# Substitutions in a minibinder against a bacterial DUF3565 domain-containing protein

Target, a bacterial DUF3565 domain-containing protein: MRRKIVGYHLDDEGHWVADLECGHGQHVRHDPPWMERPWVTTPEGRRGRLGMELDCRRCDEEGTGHGTP

Starting binder: SNSEVDEAEIKKVLDEIEEGAAKKGGKLSPAEKFDKAAAKSLITYVKRVKKGLPKDELDEKEKGTKKVIKRVKNKKVKKLLRRFLKVVERLLAQ

Predicted starting complex, target first:
Amino acid sequence: MRRKIVGYHLDDEGHWVADLECGHGQHVRHDPPWMERPWVTTPEGRRGRLGMELDCRRCDEEGTGHGTP
Amino acid sequence: SNSEVDEAEIKKVLDEIEEGAAKKGGKLSPAEKFDKAAAKSLITYVKRVKKGLPKDELDEKEKGTKKVIKRVKNKKVKKLLRRFLKVVERLLAQ
């Protein structure tokens, strides 16, 4: 499911996590050679990505409606 | 059981890359630099997998590992990457 980035936080290792509108988090590390996201390393880059969408796998796994009781 | 990738095994391969460069005057080629960087990152990723990763991170590791395998030249590093890929794919299948 496509979910908007509404914020960011650092994990306990100092790596960036995007806070999604659904309440889920996704790591958005700049981690070459595996993953290159130079935009995440600056406040300007992070701010420029607010409101953009990521594909939230947790929503897909839960995605037939809403959280379970 | 599937072989887990052992961090000590990766560190041994890193030492071998560095020793080979020292014998050639201390300079790593661009390919050797890439192989060394991949092995160093693999140590970190093995640690993260041991702590437990959510499936979105495992998806990212699967895709990135497949890409890196194609680019690595060192046979020992490539073999370690393939073993790591199998671990990631097994966890995704759970």
């Amino acid at each position: 499911m496509r979910r908007k980035i509404v914020g960011y936080h650092l994990d306990d290792e100092g790596h960036w996590v995007a806070d999604l509108e659904c309440g889920h988090g996704q790591h958005v590390r700049h981690d070459p050679p595996w993953m290159e996201r130079p935009w995440v390393t600056t406040p300007e880059g992070r701010r420029g990505r607010l409101g953009m969408e990521l594909d939230c796998r947790r929503c897909d796994e839960e995605g037939t409606g809403h959280g379970t009781p | 059981s599937n072989s887990e990738v052992d961090e000590a095994e990766i560190k041994k391969v890193l030492d071998e890359i560095e020793e080979g460069a020292a014998k050639k005057g201390g300079k790593l080629s661009p390919a050797e630099k890439f192989d060394k960087a991949a092995a160093k990152s693999l140590i970190t990723y093995v640690k993260r997998v041991k702590k437990g990763l959510p499936k979105d991170e495992l998806d990212e590791k699967e895709k990135g590992t497949k890409k890196v395998i194609k680019r690595v030249k060192n046979k020992k590093v490539k073999k370690l990457l393939r073993r790591f890929l199998k671990v990631v794919e097994r966890l995704l299948a759970q």

All structures and changes in binding described here were predicted by a computational model, and none was measured.

1. The sequence containing D59A and G64M was predicted to bind the target more loosely than the starting design, which remained the incumbent. In binder helix 3, D59 had formed a salt bridge with target R57, and G64 had grazed target W34. The variant could not be placed reliably, so its contacts were unknown. Either the lost charge pair or crowding by methionine could have been responsible.

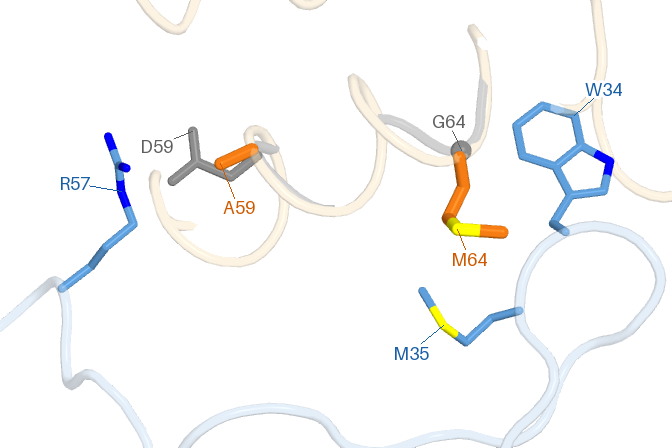
G64M and D59A near target W34, M35 and R57, with old side chains in gray, new ones in orange and target residues in blue. The close-ups each come from a single predicted structure, whose polar contacts are dashed; some don't hold up in repeat predictions, and the text doesn't count them.

2. Once A38G and D56K were introduced, the binder was expected to bind more loosely, and both were dropped. Binder A38 had rested against target W34, and D56 against target Q26. No dependable complex emerged. Glycine may have destabilized helix 2, or lysine may have brought an unwelcome positive charge near target R57.

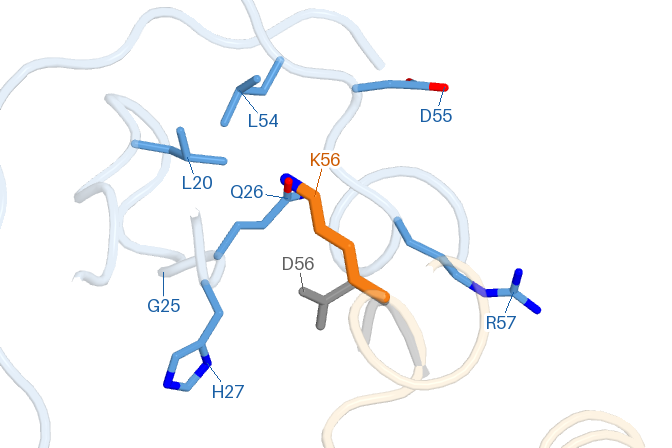
D56K, with the variant laid onto the earlier design's pose, near target Q26, H27, D55 and R57.

3. Benchmarked against the incumbent, the A38S and L92I variant ranked about equally for predicted binding and was not kept. Serine only brushed target P33 and W34, where alanine had packed against W34, and binder position 92 stayed in marginal contact with target R57. Binder T65 gained packing on target W34, while K51 lost its salt bridge to target E13. These shifts were apparently minor or offset one another.

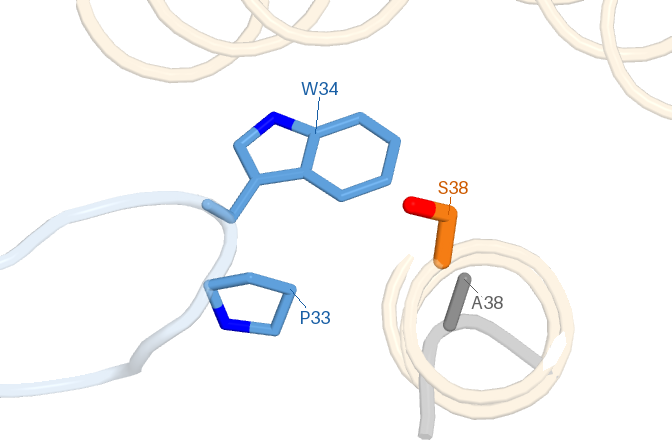
A38S beside target P33 and W34.

4. The sequence containing S41Q and E57D was predicted to bind more tightly and became the incumbent. Glutamine kept serine's packing on target W34 and added a hydrogen bond to target D31, plausibly through its longer reach. The shorter acid at binder position 57 retained the salt bridge to target R29 but let go of target H27, whose side chain and backbone now hydrogen-bonded to binder D56. The bridge from binder K51 to target E13 was lost. Neither substitution could be credited alone.

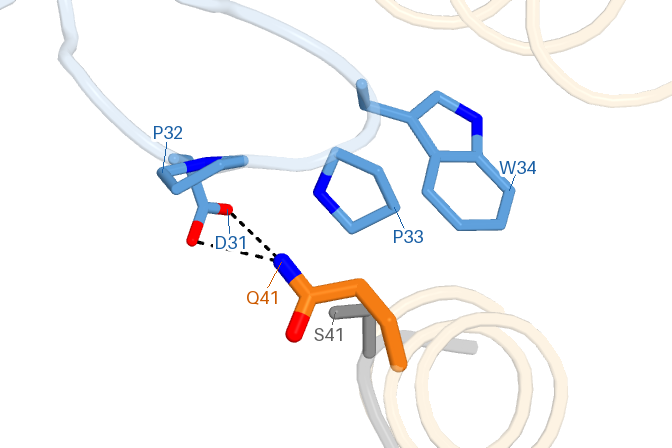
S41Q beside target D31, P32, P33 and W34.

5. With Q41M and R71K in place, the binder was modelled as binding more loosely, and the incumbent stood. The variant had no trustworthy placement. Methionine resembles glutamine in size but cannot donate a hydrogen bond to target D31, which offered one explanation. Binder R71 had only skimmed target E36, making its conservative replacement a less likely cause.

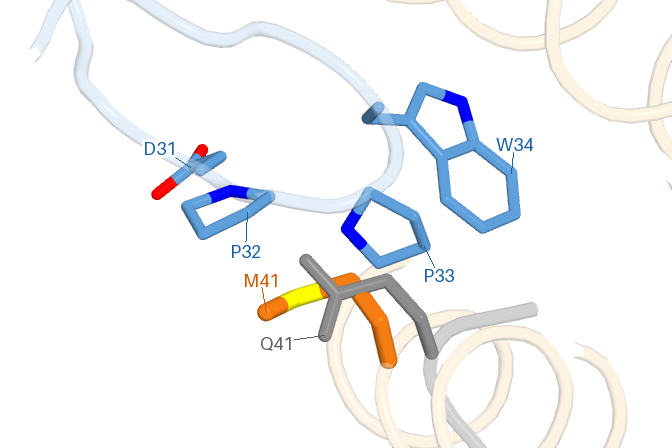
Q41M with the target loop from D31 to W34.

6. Against the incumbent, the G64Y and L81F variant ranked far lower for predicted binding and was discarded. Binder G64 had lain at the edge of target W34, and L81 had packed against it from helix 4. The new complex was too uncertain to read, but two added aromatic rings may have filled the space that the tryptophan needed.

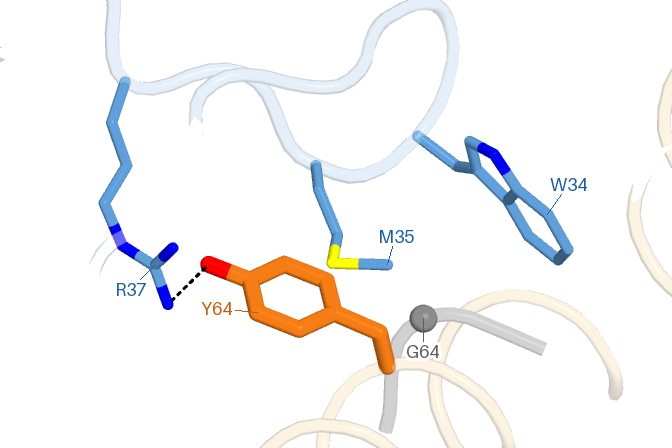
G64Y near target W34, M35 and R37.

7. The sequence containing T65L and V68M was computed to bind more loosely and was set aside. Leucine replaced threonine's hydrogen bond to target W34 with nonpolar packing, while methionine touched target P33 and W34 as valine had. Binder A38 lost contact with that tryptophan. Gains elsewhere, including a hydrogen bond from binder Q41 to the target W34 backbone, did not compensate. The ring seemed to prefer compact neighbours here, perhaps including a polar one.

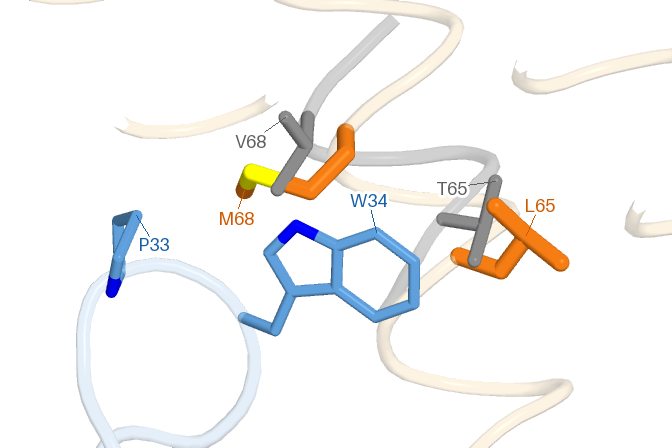
V68M and T65L beside target P33 and W34.

8. Once E60S and K67H were made, predicted binding weakened, and neither was retained. Binder E60 had formed a salt bridge with target R37 and packed against target H27 and M35. Serine traded these for a hydrogen bond to target R29, probably a poor exchange. Binder position 67 stayed peripheral, while A38 and K55 lost their packing on target W34 and R57, respectively.

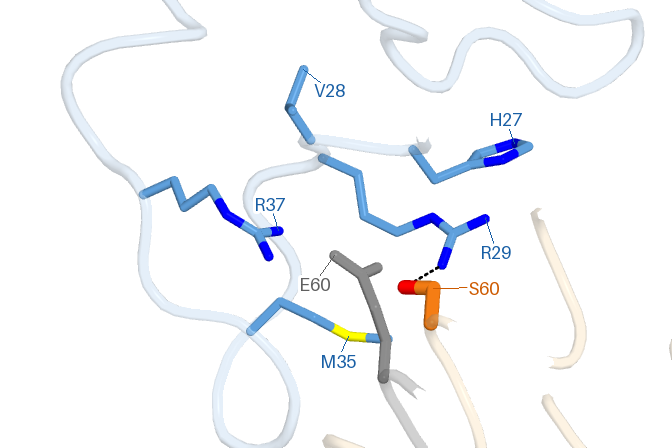
E60S among target H27, R29, M35 and R37.

9. Benchmarked against the incumbent, the Y45A and R71M variant ranked far lower for computed binding and was rejected. Binder Y45 had hydrogen-bonded to target D31 and lain against both D31 and W34, whereas R71 had scarcely reached target E36. The model found no convincing arrangement for the variant. Cutting tyrosine back to a methyl group probably left a gap beside the tryptophan.

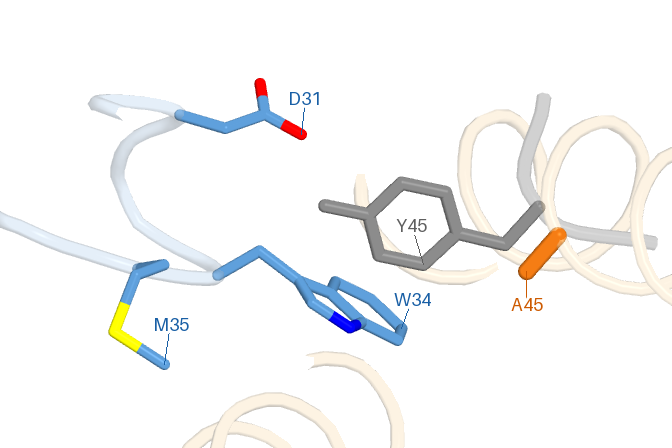
Y45A near target D31, W34 and M35.

10. The sequence containing D57R and L81K was predicted to bind far more loosely and went no further. Binder D57 had paired with target R29, and L81 had supported target W34. The new contacts could not be established, but both substitutions looked costly: one set an arginine opposite another arginine, and the other put a charge into a hydrophobic contact.

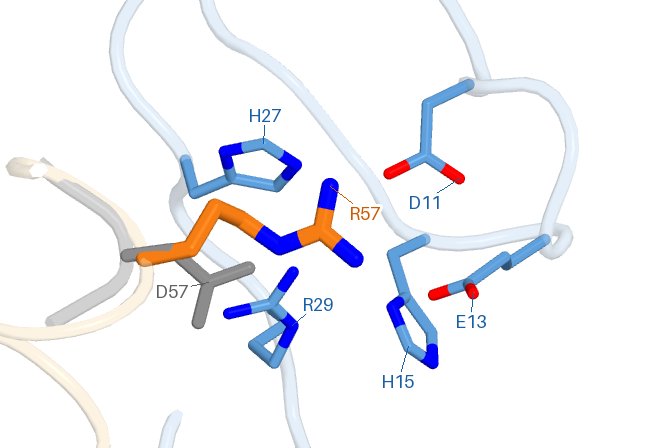
D57R, with the variant laid onto the earlier design's pose, near target E13, H15, H27 and R29.

11. With Q41W and D56E introduced, the binder was expected to bind much more loosely, so the incumbent stayed. Binder Q41 had hydrogen-bonded to target D31, and D56 to the side chain and backbone of target H27. No reliable binding geometry was found. Tryptophan may have been too bulky beside target W34, and the longer acid may have fitted poorly against target Q26 and H27.

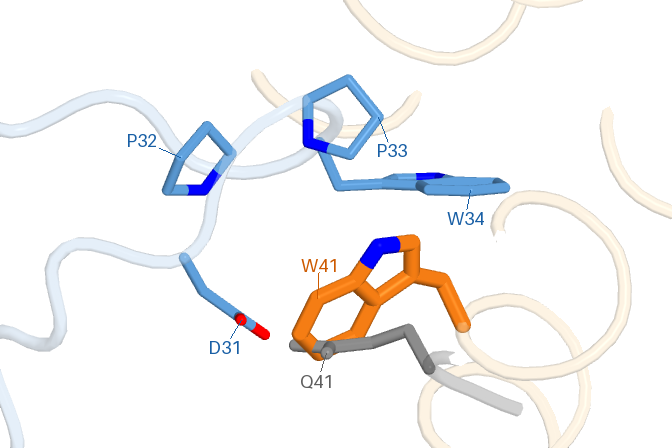
Q41W beside target D31, P32, P33 and W34.

12. Compared with the incumbent, the Q41Y and T65K variant ranked far lower for predicted binding and was dropped. The replaced binder residues had supplied hydrogen bonds to target D31 and W34, respectively. Where the variant sat remained uncertain. A rigid ring and a long, charged side chain plausibly disrupted the fit around this target loop from both helix 2 and helix 3.

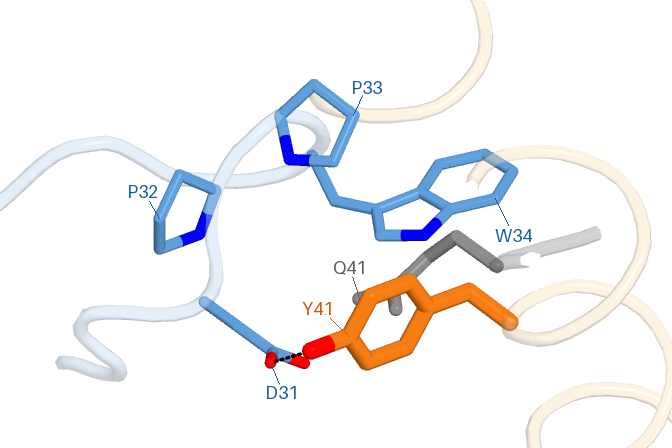
Q41Y with the target loop from D31 to W34.

13. The sequence containing Q41K and K55R was predicted to bind about as tightly as the incumbent, which was retained. Lysine kept the packing on target W34 and replaced the hydrogen bond to target D31 with a salt bridge. Binder R55 added a bridge to target E61 but remained close to the like charge of target R57. The new charge pairs brought no net gain, though they suggested that binder position 41 tolerated another flexible, polar-tipped side chain.

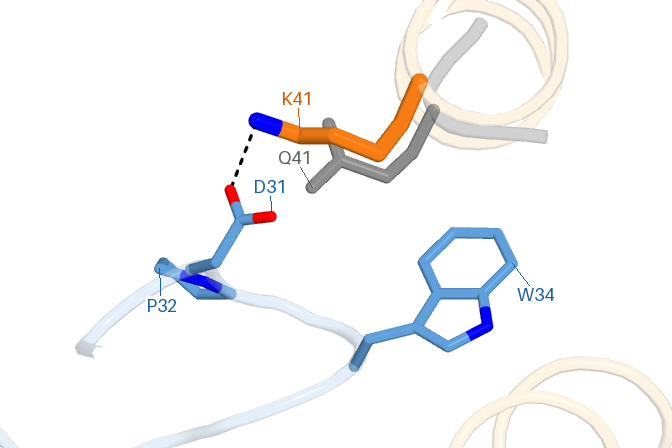
Q41K beside target D31, P32 and W34.

14. Once V68M and L92D were in place, modelled binding was looser, and both were abandoned. Methionine still packed on target P33 and W34, and aspartate turned a faint contact with target R57 into a salt bridge. Binder T65 gained packing on target W34, but A38 lost it, and K55 no longer packed on target R57. As in step 7, methionine may have been too large, although it was never tested alone.

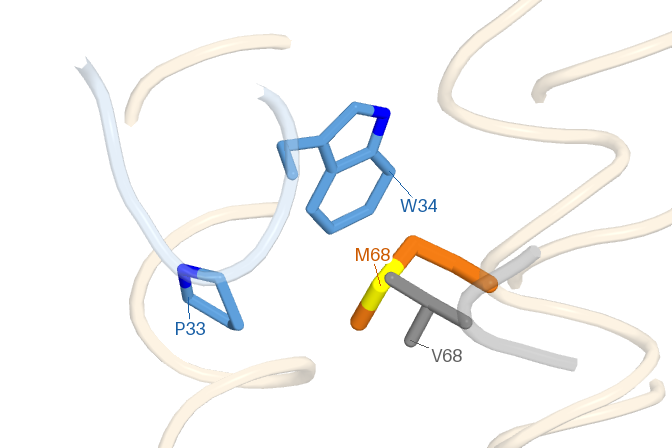
V68M beside target P33 and W34.

15. Benchmarked against the incumbent, the Y45S and L92E variant ranked far lower for predicted binding and was not carried forward. Its position on the target was unresolved. Binder L92 had hardly touched target R57, so the loss of tyrosine's contacts with target D31 and W34 was the likelier cause. Serine, like alanine in step 9, offered little surface to cover the tryptophan.

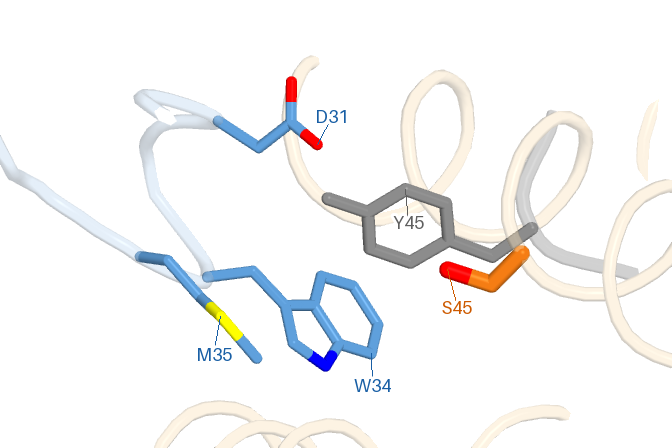
Y45S near target D31, W34 and M35.

16. The sequence containing F34Y and D56A was computed to bind more tightly and became the incumbent. Binder Y34 packed on target P33 as phenylalanine had. Alanine gave up the hydrogen bonds to target H27 and lay against target Q26 and R57. Binder Q41 exchanged its hydrogen bond to target D31 for packing on D31 and P33, while binder R48 gained packing on target R29 and A38 lost it on target W34. Better overall packing may have outweighed the lost hydrogen bonds, but the contacts did not settle this.

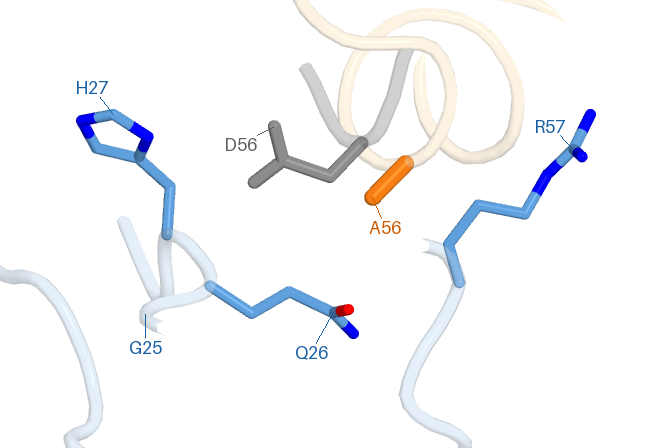
D56A near target G25, Q26, H27 and R57.

17. Once Y45I and K61D were introduced, the binder was predicted to bind far more tightly, and this variant became the incumbent. Isoleucine kept the packing on target W34 but gave up tyrosine's contacts with target D31, to which binder Q41 hydrogen-bonded again. Binder K61 had sat near the positive charge of target R29; aspartate removed that likely repulsion and only grazed target W34. Binder D57 also gained a hydrogen bond to target H27. The two effects were not separated, but with steps 9 and 15, the result suggested that position 45 needed hydrophobic bulk more than a hydroxyl.

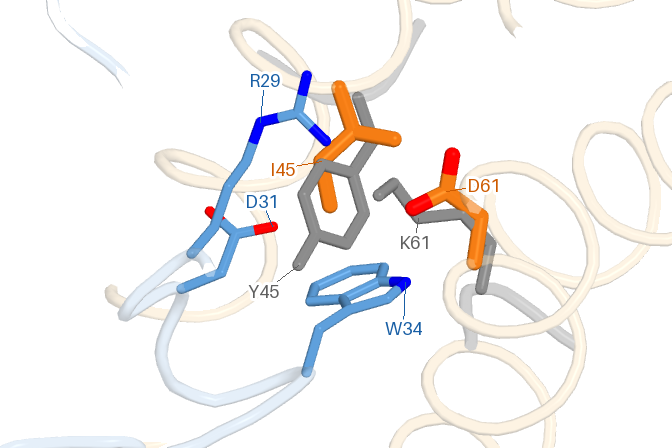
Y45I and K61D near target R29, D31 and W34.

18. Against the incumbent, the S3D and K75P variant ranked about equally for predicted binding and was not adopted. Binder position 3 lay in a loop and position 75 in helix 4. Neither made a persistent contact with the target before or after, consistent with the neutral result.

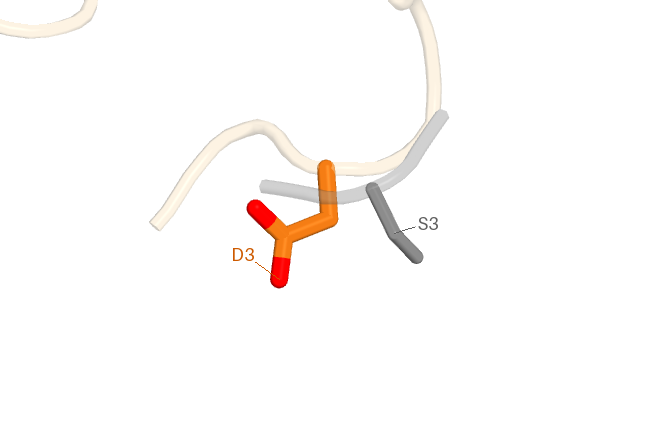
S3D, with no target residue close enough to be drawn.

19. The sequence containing D57E and D61Q was predicted to bind far more loosely, and the incumbent was kept. Glutamate preserved the hydrogen bond and packing with target H27 and the salt bridge to target R29, while binder position 61 still only brushed target W34. The contacts therefore did not explain the large drop. Less negative charge near target R29, or strain in accommodating the longer acid, remained possible causes.

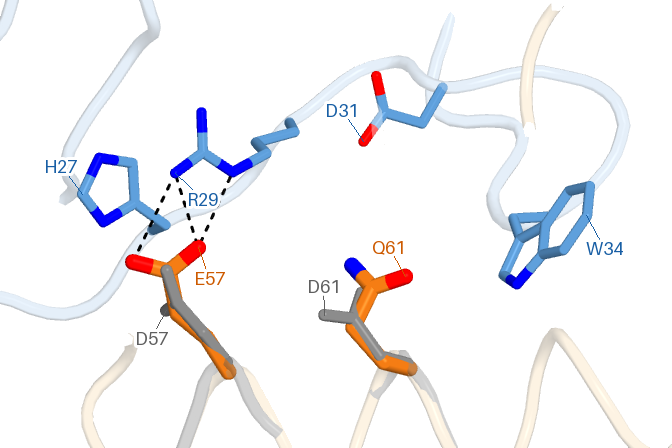
D57E and D61Q near target H27, R29, D31 and W34.

The best design overall came from step 17. It carried F34Y, S41Q, Y45I, D56A, E57D and K61D, had a confidently modelled interface, and ranked far above the starting design for predicted binding.

Final binder: SNSEVDEAEIKKVLDEIEEGAAKKGGKLSPAEKYDKAAAKQLITIVKRVKKGLPKADLDEDEKGTKKVIKRVKNKKVKKLLRRFLKVVERLLAQ

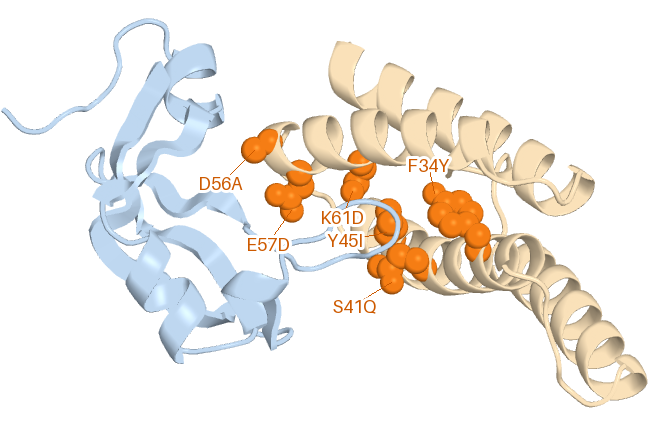
The whole final complex, with the target in pale blue, the binder in pale orange and the side chains that differ from the start as orange spheres.

The predictions favored a close, largely hydrophobic enclosure for target P33 and W34. Binder L42, I45, V68 and L81 packed against the tryptophan, T65 hydrogen-bonded to it, aromatic Y34 covered the proline, and K67 hydrogen-bonded to the backbone of both. Binder position 41 suited a flexible side chain with a polar tip able to reach target D31, such as glutamine or lysine.

Around that core, the predictions favored complementary charges. Binder D57, D59 and E60 paired with target R29, R57 and R37, respectively, and binder R48 and K51 with target D31 and E13. The best-ranked combination also had a small alanine at binder position 56, against target Q26 and R57, and aspartate at both binder positions 57 and 61.

Because substitutions came in pairs, the features to avoid were inferences. On the binder, the predictions disfavored variants with aromatic residues or methionine at 41, very small residues at 45, larger ones at 64, 65 or 68, phenylalanine or lysine at 81, positive charge at 56, 57 or 61, or loss of the acids at 59 and 60.